# Substitutions in a minibinder against RecX

The target was the regulatory protein RecX from Bacteroidales.

Target sequence: MMNERQPITLEAARIRMADICARSEQCEADIKQKLYKLGLTSSQTAETINFLKENKFIDNKRFARSFSRDKCRFSSWGKYKIQTALAAKRLRPDEIAEGLSAIDENDYHAALMRTAIAKARTLDLFGESGRDNRMRLYRHIMARGFEPSLASEAVKNILRDPSLTSKS

Starting binder: MSSSERIERLFERLREVKEEIRAFREMAREYMDKIQEKLEKLASADPDEREELSEEIQRKISRIKSEAEALISRISLLKGFIKLVLSA

A model of the two together, with the target as the first chain:
């Protein structure tokens, strides 16, 4: 046998993948990658995926909700960045929309302001380079995936209330 | 793939879900206490303070709800895993 991987039965693959899913939320694409690494053929992978979906071990909408909430809360990602990551995981537009809609509006605003305030504290927004540094702040917020209107509003809010960037 | 090994994995998943239940109960109690504290402050808060308190309360309620949904999903997955292991 020229290119032998660790052979595994479909039963063993099902149990191993179900165990992984029971530990943490998984999307279909990530499970496909794991099955490929176990040496399953495309047909065996499809059969295993169908089994896992039929038994609710994976559900891309459920994954999208969990992923979106977590990235917003713990990584302060904006919706464009979350959407891009979910698309890279081969989620469909309706599954991505489900994930983004699960983000709590107040959590999202908090993530926006944490992002903006953390960056603003590293910049002199009012000196000779203030105009350039305000644009740097705006671009930073945009790079984290937040909408242009929200990024603009966050910059304006920081300029209007210097206490937002004070240490105490 | 031994029956003993499969049963041991079931016990591991059960222990994890039990810990998730305990953690959820503690978080929910702590959050409800914080919500009560913030509600008590509303009576004397000016409009800006009232809005900030309301946003904080809503965020904590939303967190409790999303964690409850996640826990229900985890329990459902445990049920499915038990069924799979015992039928194999």
């Amino acid at each position: 046998m020229m290119n032998e991987r660790q052979p595994i039965t479909l039963e063993a693959a099902r149990i191993r993948m179900a165990d992984i899913c029971a530990r943490s939320e998984q999307c279909e694409a990530d499970i496909k990658q794991k099955l490929y690494k176990l040496g399953l053929t495309s047909s065996q992978t499809a059969e295993t995926i169908n089994f896992l979906k039929e038994n609710k071990f994976i559900d891309n909408k459920r994954f999208a909700r969990s992923f979106s909430r977590d990235k917003c809360r713990f990584s302060s990602w904006g919706k464009y960045k979350i959407q891009t990551a979910l698309a890279a995981k081969r989620l469909r537009p309706d599954e991505i929309a489900e994930g983004l809609s699960a983000i709590d509006e107040n959590d999202y605003h908090a993530a926006l302001m944490r992002t903006a305030i953390a960056k603003a504290r590293t910049l002199d927004l009012f000196g000779e380079s203030g105009r350039d540094n305000r644009m740097r702040l705006y671009r930073h917020i945009m790079a984290r995936g937040f909408e242009p209107s929200l990024a603009s509003e966050a910059v304006k809010n920081i300029l209007r209330d210097p206490s937002l960037t004070s240490k105490s | 793939m031994s029956s003993s090994e499969r049963i041991e994995r079931l016990f591991e998943r059960l222990r994890e879900v039990k810990e998730e239940i305990r953690a959820f109960r503690e978080m929910a109690r702590e959050y409800m206490d914080k919500i009560q504290e913030k509600l008590e402050k509303l009576a004397s808060a000016d409009p800006d303070e009232r809005e900030e308190l309301s946003e904080e309360i809503q965020r904590k309620i939303s967190r409790i709800k999303s964690e409850a949904e996640a826990l229900i999903s985890r329990i459902s997955l445990l049920k499915g895993f038990i069924k799979l292991v015992l039928s194999a």

All structures and effects on binding were computed by a predictive model, not measured.

## Trial 1: L77I

L77, in the binder's second helix, rested against target F57. With L77I, the design was a better predicted binder and became the working design. Isoleucine kept F57 and also reached target A22, so its branched shape probably suited this nonpolar patch.

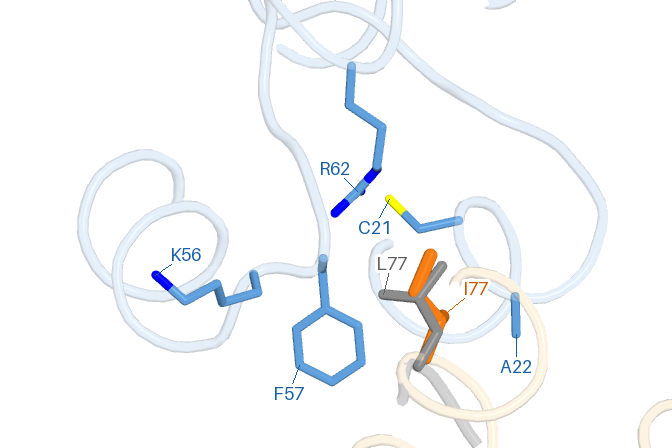
L77I near target A22 and F57, with the old side chain gray, the new one orange and target residues blue. In every panel, a dashed line is a polar contact in that particular model; the discussion ignores those that don't recur across predictions.

## Trial 2: S66D

Binder S66, also in helix 2, lay against target R69 and hydrogen-bonded to R73. S66D was predicted to stabilize the complex and was kept. Aspartate formed salt bridges with both arginines, suggesting that their positive charge favored an acidic partner.

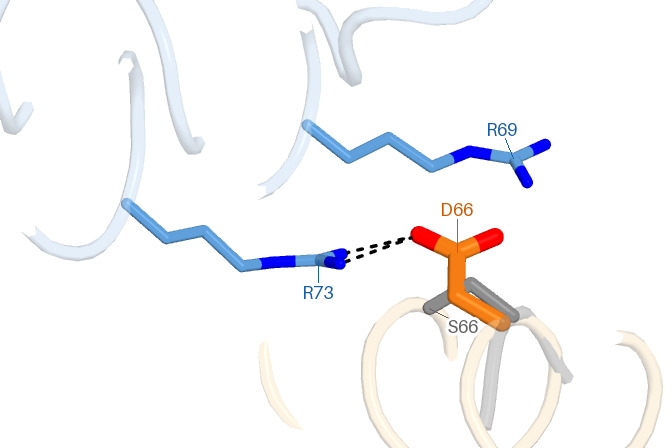
S66D with target R69 and R73.

## Trial 3: G80N and A88S

Binder G80 grazed target F57, while the terminal A88 brushed E11 and I15. The predicted effect of G80N with A88S was positive, and both were retained. N80 packed against F57 and hydrogen-bonded to the backbone of target N55, whereas S88 remained peripheral. Asparagine was the likelier contributor, though it was not tested alone.

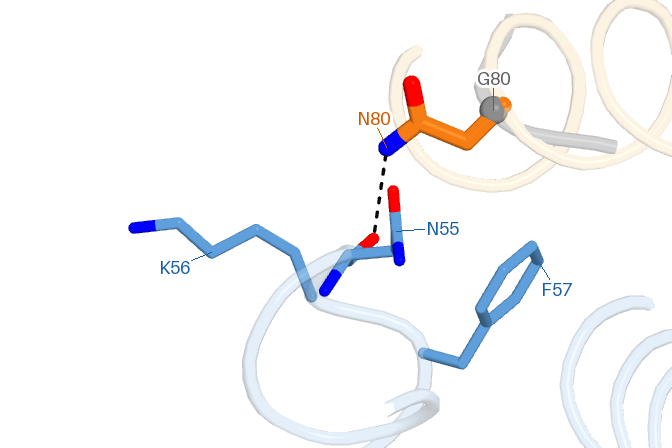
G80N with target N55, K56 and F57.

## Trial 4: R13Q, R63E and F81L

In binder helix 1, R13 formed a salt bridge with target D19 and touched A22 and R23. Binder R63 lay against the like-charged target R73, and F81 covered A18, D19, A22 and F57. The variant was a much poorer predicted binder and was discarded. Q13 held D19 through hydrogen bonds, E63 still touched R73, and L81 retained only A18. Lost aromatic packing and charge pairing could both have mattered.

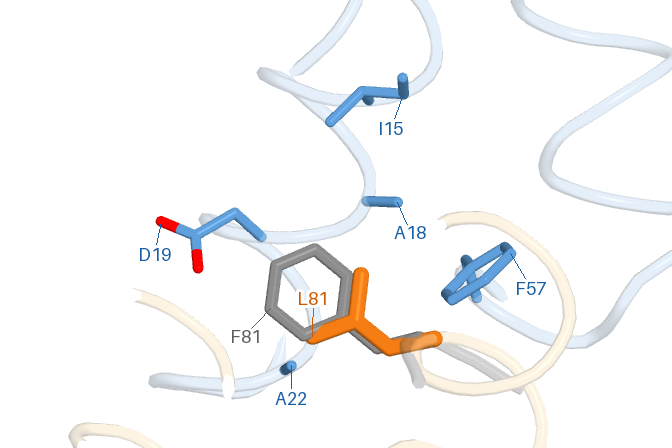
F81L with target A18, D19, A22 and F57.

## Trial 5: R63W, E69S and R74Q

Binder R63 adjoined target R73, binder E69 paired with target R69, and binder R74 hydrogen-bonded to the backbone of A22 and R23. By the model, this combination was less likely to bind, so it was dropped. W63 packed against target R73 and F74 and hydrogen-bonded to D107, but S69 and Q74 made no lasting contact. Binder R13 also lost its salt bridge. These polar losses plausibly outweighed any added packing.

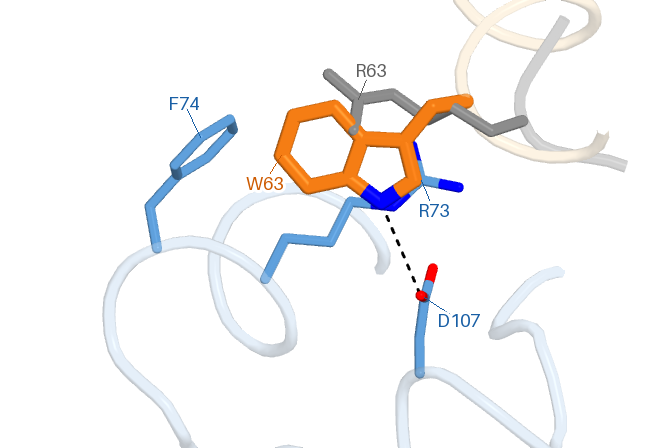
R63W with target R73, F74 and D107.

## Trial 6: R59N, R63L and D66W

Binder R59 touched target N106 and paired with D107, R63 adjoined target R73, and D66 bridged target R69 and R73. The substitutions were predicted to destabilize the complex greatly and were rejected. N59 disengaged, L63 met target D104, and W66 lay against R65. Losing the aspartate's salt bridges was a likely cause, consistent with trial 2.

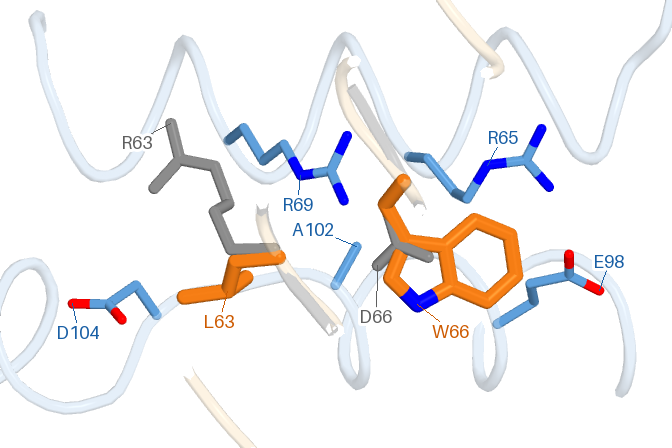
D66W and R63L near target R65, R69 and D104, with the old binder laid onto the new pose.

## Trial 7: R6Y and R74E

Near the start of helix 1, binder R6 paired with target E11 and touched I15, while R74 bonded to the backbone of A22 and R23. The predicted effect was negative, leaving the working design unchanged. Y6 packed against I15 and D19, E74 detached, and binder R13 lost its salt bridge. Glutamate cannot donate hydrogen bonds to backbone carbonyls, which may have contributed.

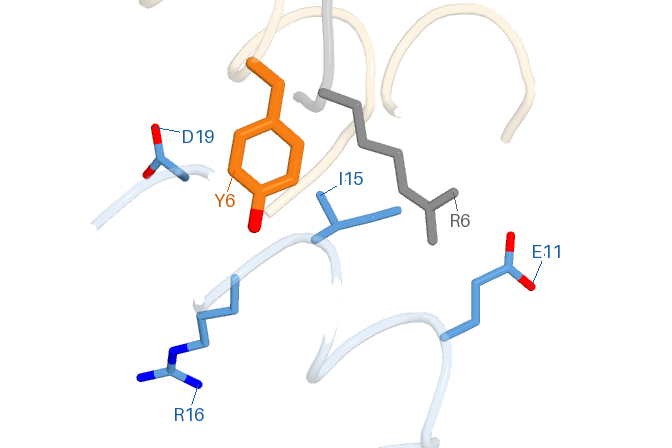
R6Y with target E11, I15 and D19.

## Trial 8: R9L and R63W

Binder R9 formed a salt bridge with target D19, and R63 still sat against target R73. Together, R9L and R63W gave a better predicted binder and were adopted. L9 kept contact with D19, while W63 packed against R73 and F74. Relieving repulsion at position 63 may have helped. The result also suggested that tryptophan had not been the problem in trial 5.

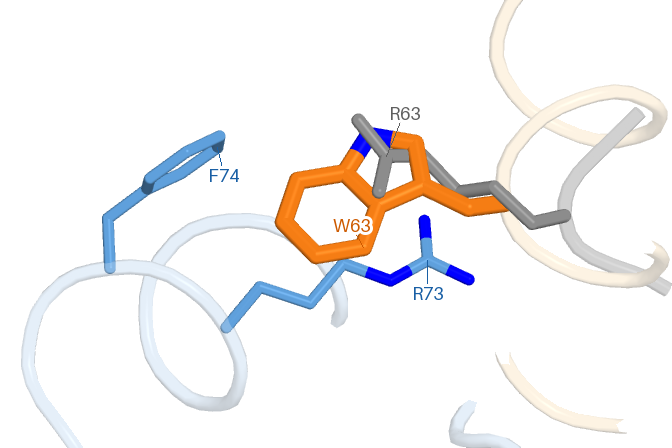
R63W with target R73 and F74.

## Trial 9: R74Y

Binder R74 hydrogen-bonded to the backbone of target A22. R74Y alone made binding far less likely, by the model, and was set aside. Tyrosine touched A22 but lost the bond. Along with the glutamine and glutamate variants, this pointed to a need for arginine's long, flexible hydrogen-bond donor.

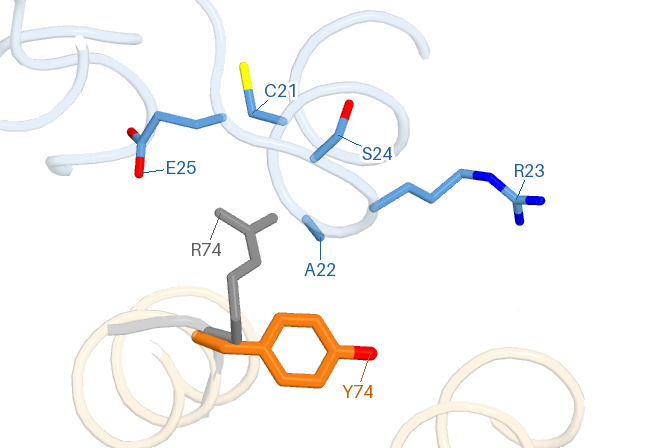
R74Y with target A22 and R23.

## Trial 10: L9I, R13M and F81M

Binder L9, R13 and F81 all touched target D19, with R13 supplying a salt bridge and F81 extending to A18, A22 and F57. The predicted effect was strongly negative, and none of the substitutions was kept. The model could not place the binder reliably, so the new contacts were unknown. Altering neighboring anchors together may have undermined the whole patch.

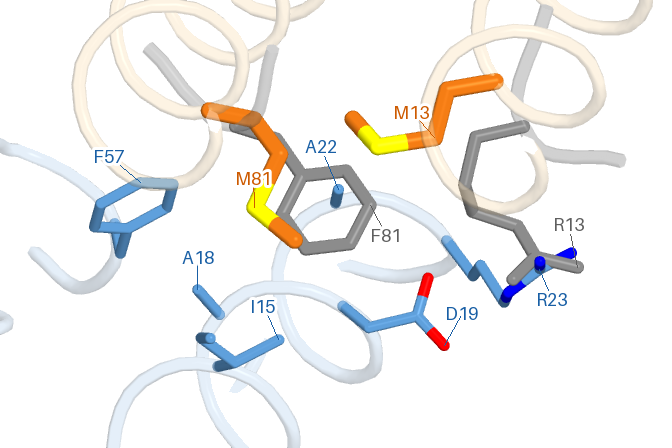
F81M and R13M with target A18, D19, A22, R23 and F57.

## Trial 11: E55R, W63A and A70K

Along binder helix 2, E55 touched target N106, W63 lay against R73 and F74, and A70 had no regular partner. The combination was predicted to stabilize the complex and became the working design. R55 skimmed N106 and H109, A63 retained R73, and K70 formed a salt bridge with target D70. That new charge pair offered a plausible explanation, and bulk at position 63 appeared dispensable.

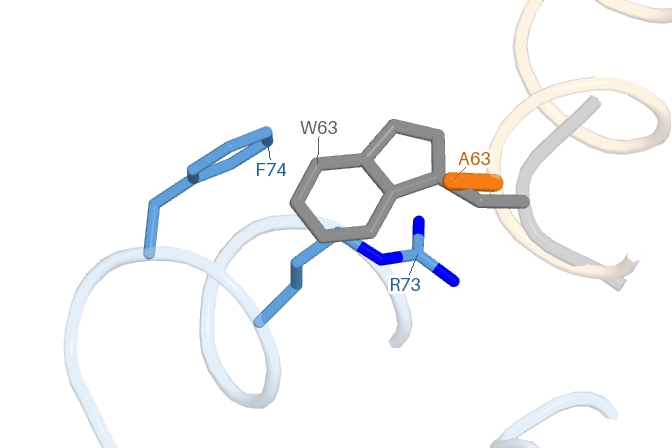
W63A with target R73 and F74.

## Trial 12: R13L and R55A

Binder R13 paired with target D19 and touched A22 and R23, whereas R55 only skimmed N106 and H109. R13L with R55A yielded a poorer predicted binder and was not retained. L13 touched only A22, A55 stayed marginal, and binder L9 and F81 lost contacts nearby. The missing salt bridge was the likelier cause, in line with the other replacements of R13.

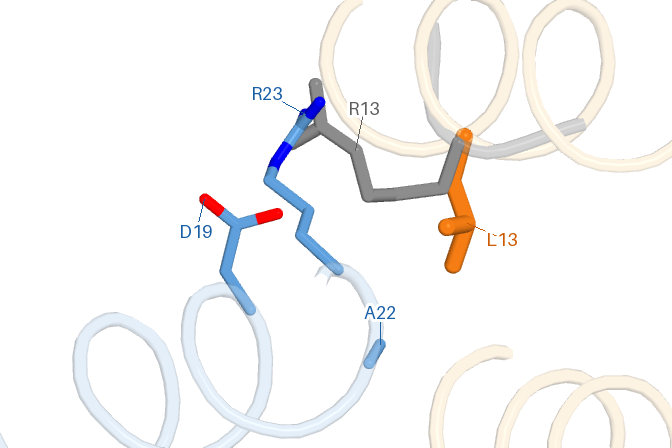
R13L with target D19, A22 and R23.

## Trial 13: E16R and S88H

E16, in binder helix 1, formed a salt bridge with target R23, and S88 now touched target E11. The model rated the variant less likely to bind, so the working design stood. H88 gained a hydrogen bond to E11, but R16 disengaged. Reversing the charge opposite R23 probably cost more than the terminal bond supplied.

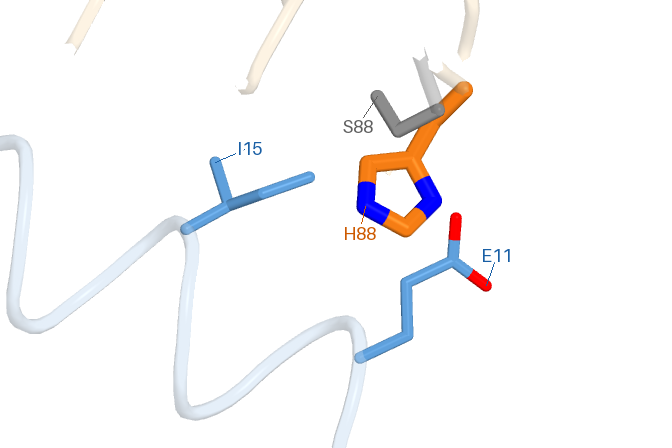
S88H with target E11 and I15.

## Trial 14: F81V and V85G

Binder F81 spanned target A18, D19, A22 and F57, while V85 made no persistent contact. This pair was predicted to destabilize the complex severely and was abandoned. V81 reached only F57, and G85 remained uninvolved. Valine was probably too small to replace the ring, although glycine could also have loosened the helix.

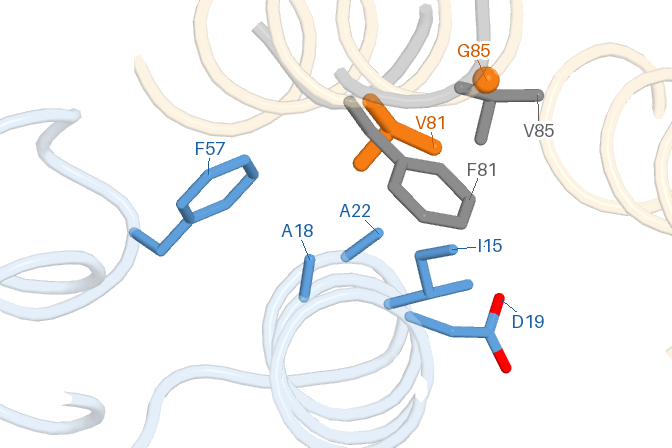
F81V and V85G with target A18, D19, A22 and F57.

## Trial 15: S3F, R6A and R59V

Binder S3 had no stable partner, and R6 engaged target E11 and I15. Binder R59 touched N106 and A110 and paired with D107, but sat near the like-charged R114. The predicted effect was positive, and all three were carried forward. F3 stayed free, A6 grazed I15, and V59 kept N106. Binder M1 newly packed against target I15 and R16, and S62 bonded to R73. These gains or reduced repulsion may have offset the lost salt bridges.

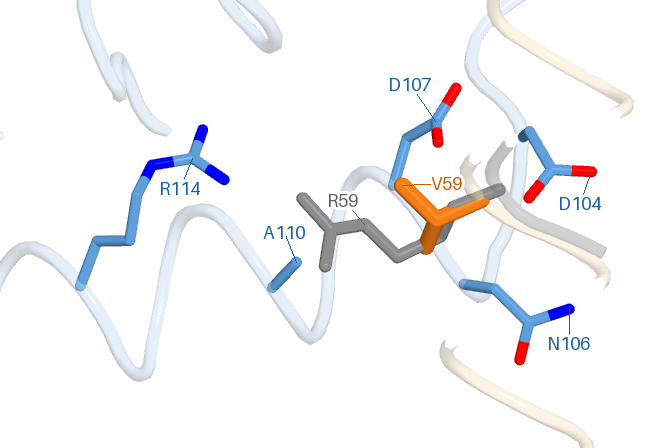
R59V with target N106, D107, A110 and R114.

## Trial 16: E67D

Binder E67, in helix 2, lay close to the similarly charged target D70. E67D left predicted binding essentially unchanged and was not adopted. The shorter side chain withdrew from D70, but binder Q58 lost its hydrogen bond to N106. Any relief of repulsion was apparently small or offset.

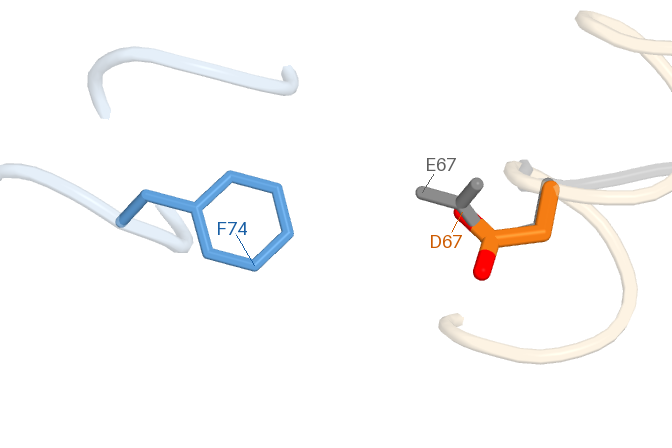
E67D with target F74.

## What the predictions favor

The best design came from trial 15. It was a far better predicted binder than the start, with a confidently modelled interface.

Final binder: MSFSEAIELLFERLREVKEEIRAFREMAREYMDKIQEKLEKLASADPDEREELSREIQVKISAIKDEAEKLISRISILKNFIKLVLSS

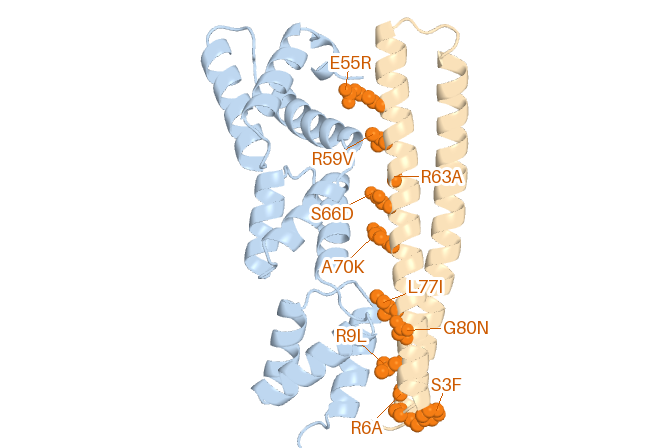
The final complex, with the target pale blue, the binder pale orange and side chains differing from the start as orange spheres.

Against the target surface around A18, A22 and F57, the predictions favor a large aromatic residue at binder position 81, isoleucine at 77 and probably asparagine at 80. Nearby, they favor arginine at 13 for target D19, arginine at 74 for the A22 backbone, and an acidic residue at 16 for R23.

Opposite target R69 and R73, they favor aspartate at binder position 66, supported by glutamate at 69, with lysine at 70 pairing with target D70. Positions 6, 9, 59 and 63 tolerated suitable uncharged replacements, so not every arginine or salt bridge was needed.

The predictions argue against shrinking binder F81, replacing R13 or R74, and removing the acidic partners of the target's arginines. Support is firmest at positions 66, 74 and 77, where substitutions were tested alone; the other preferences are inferred from combinations.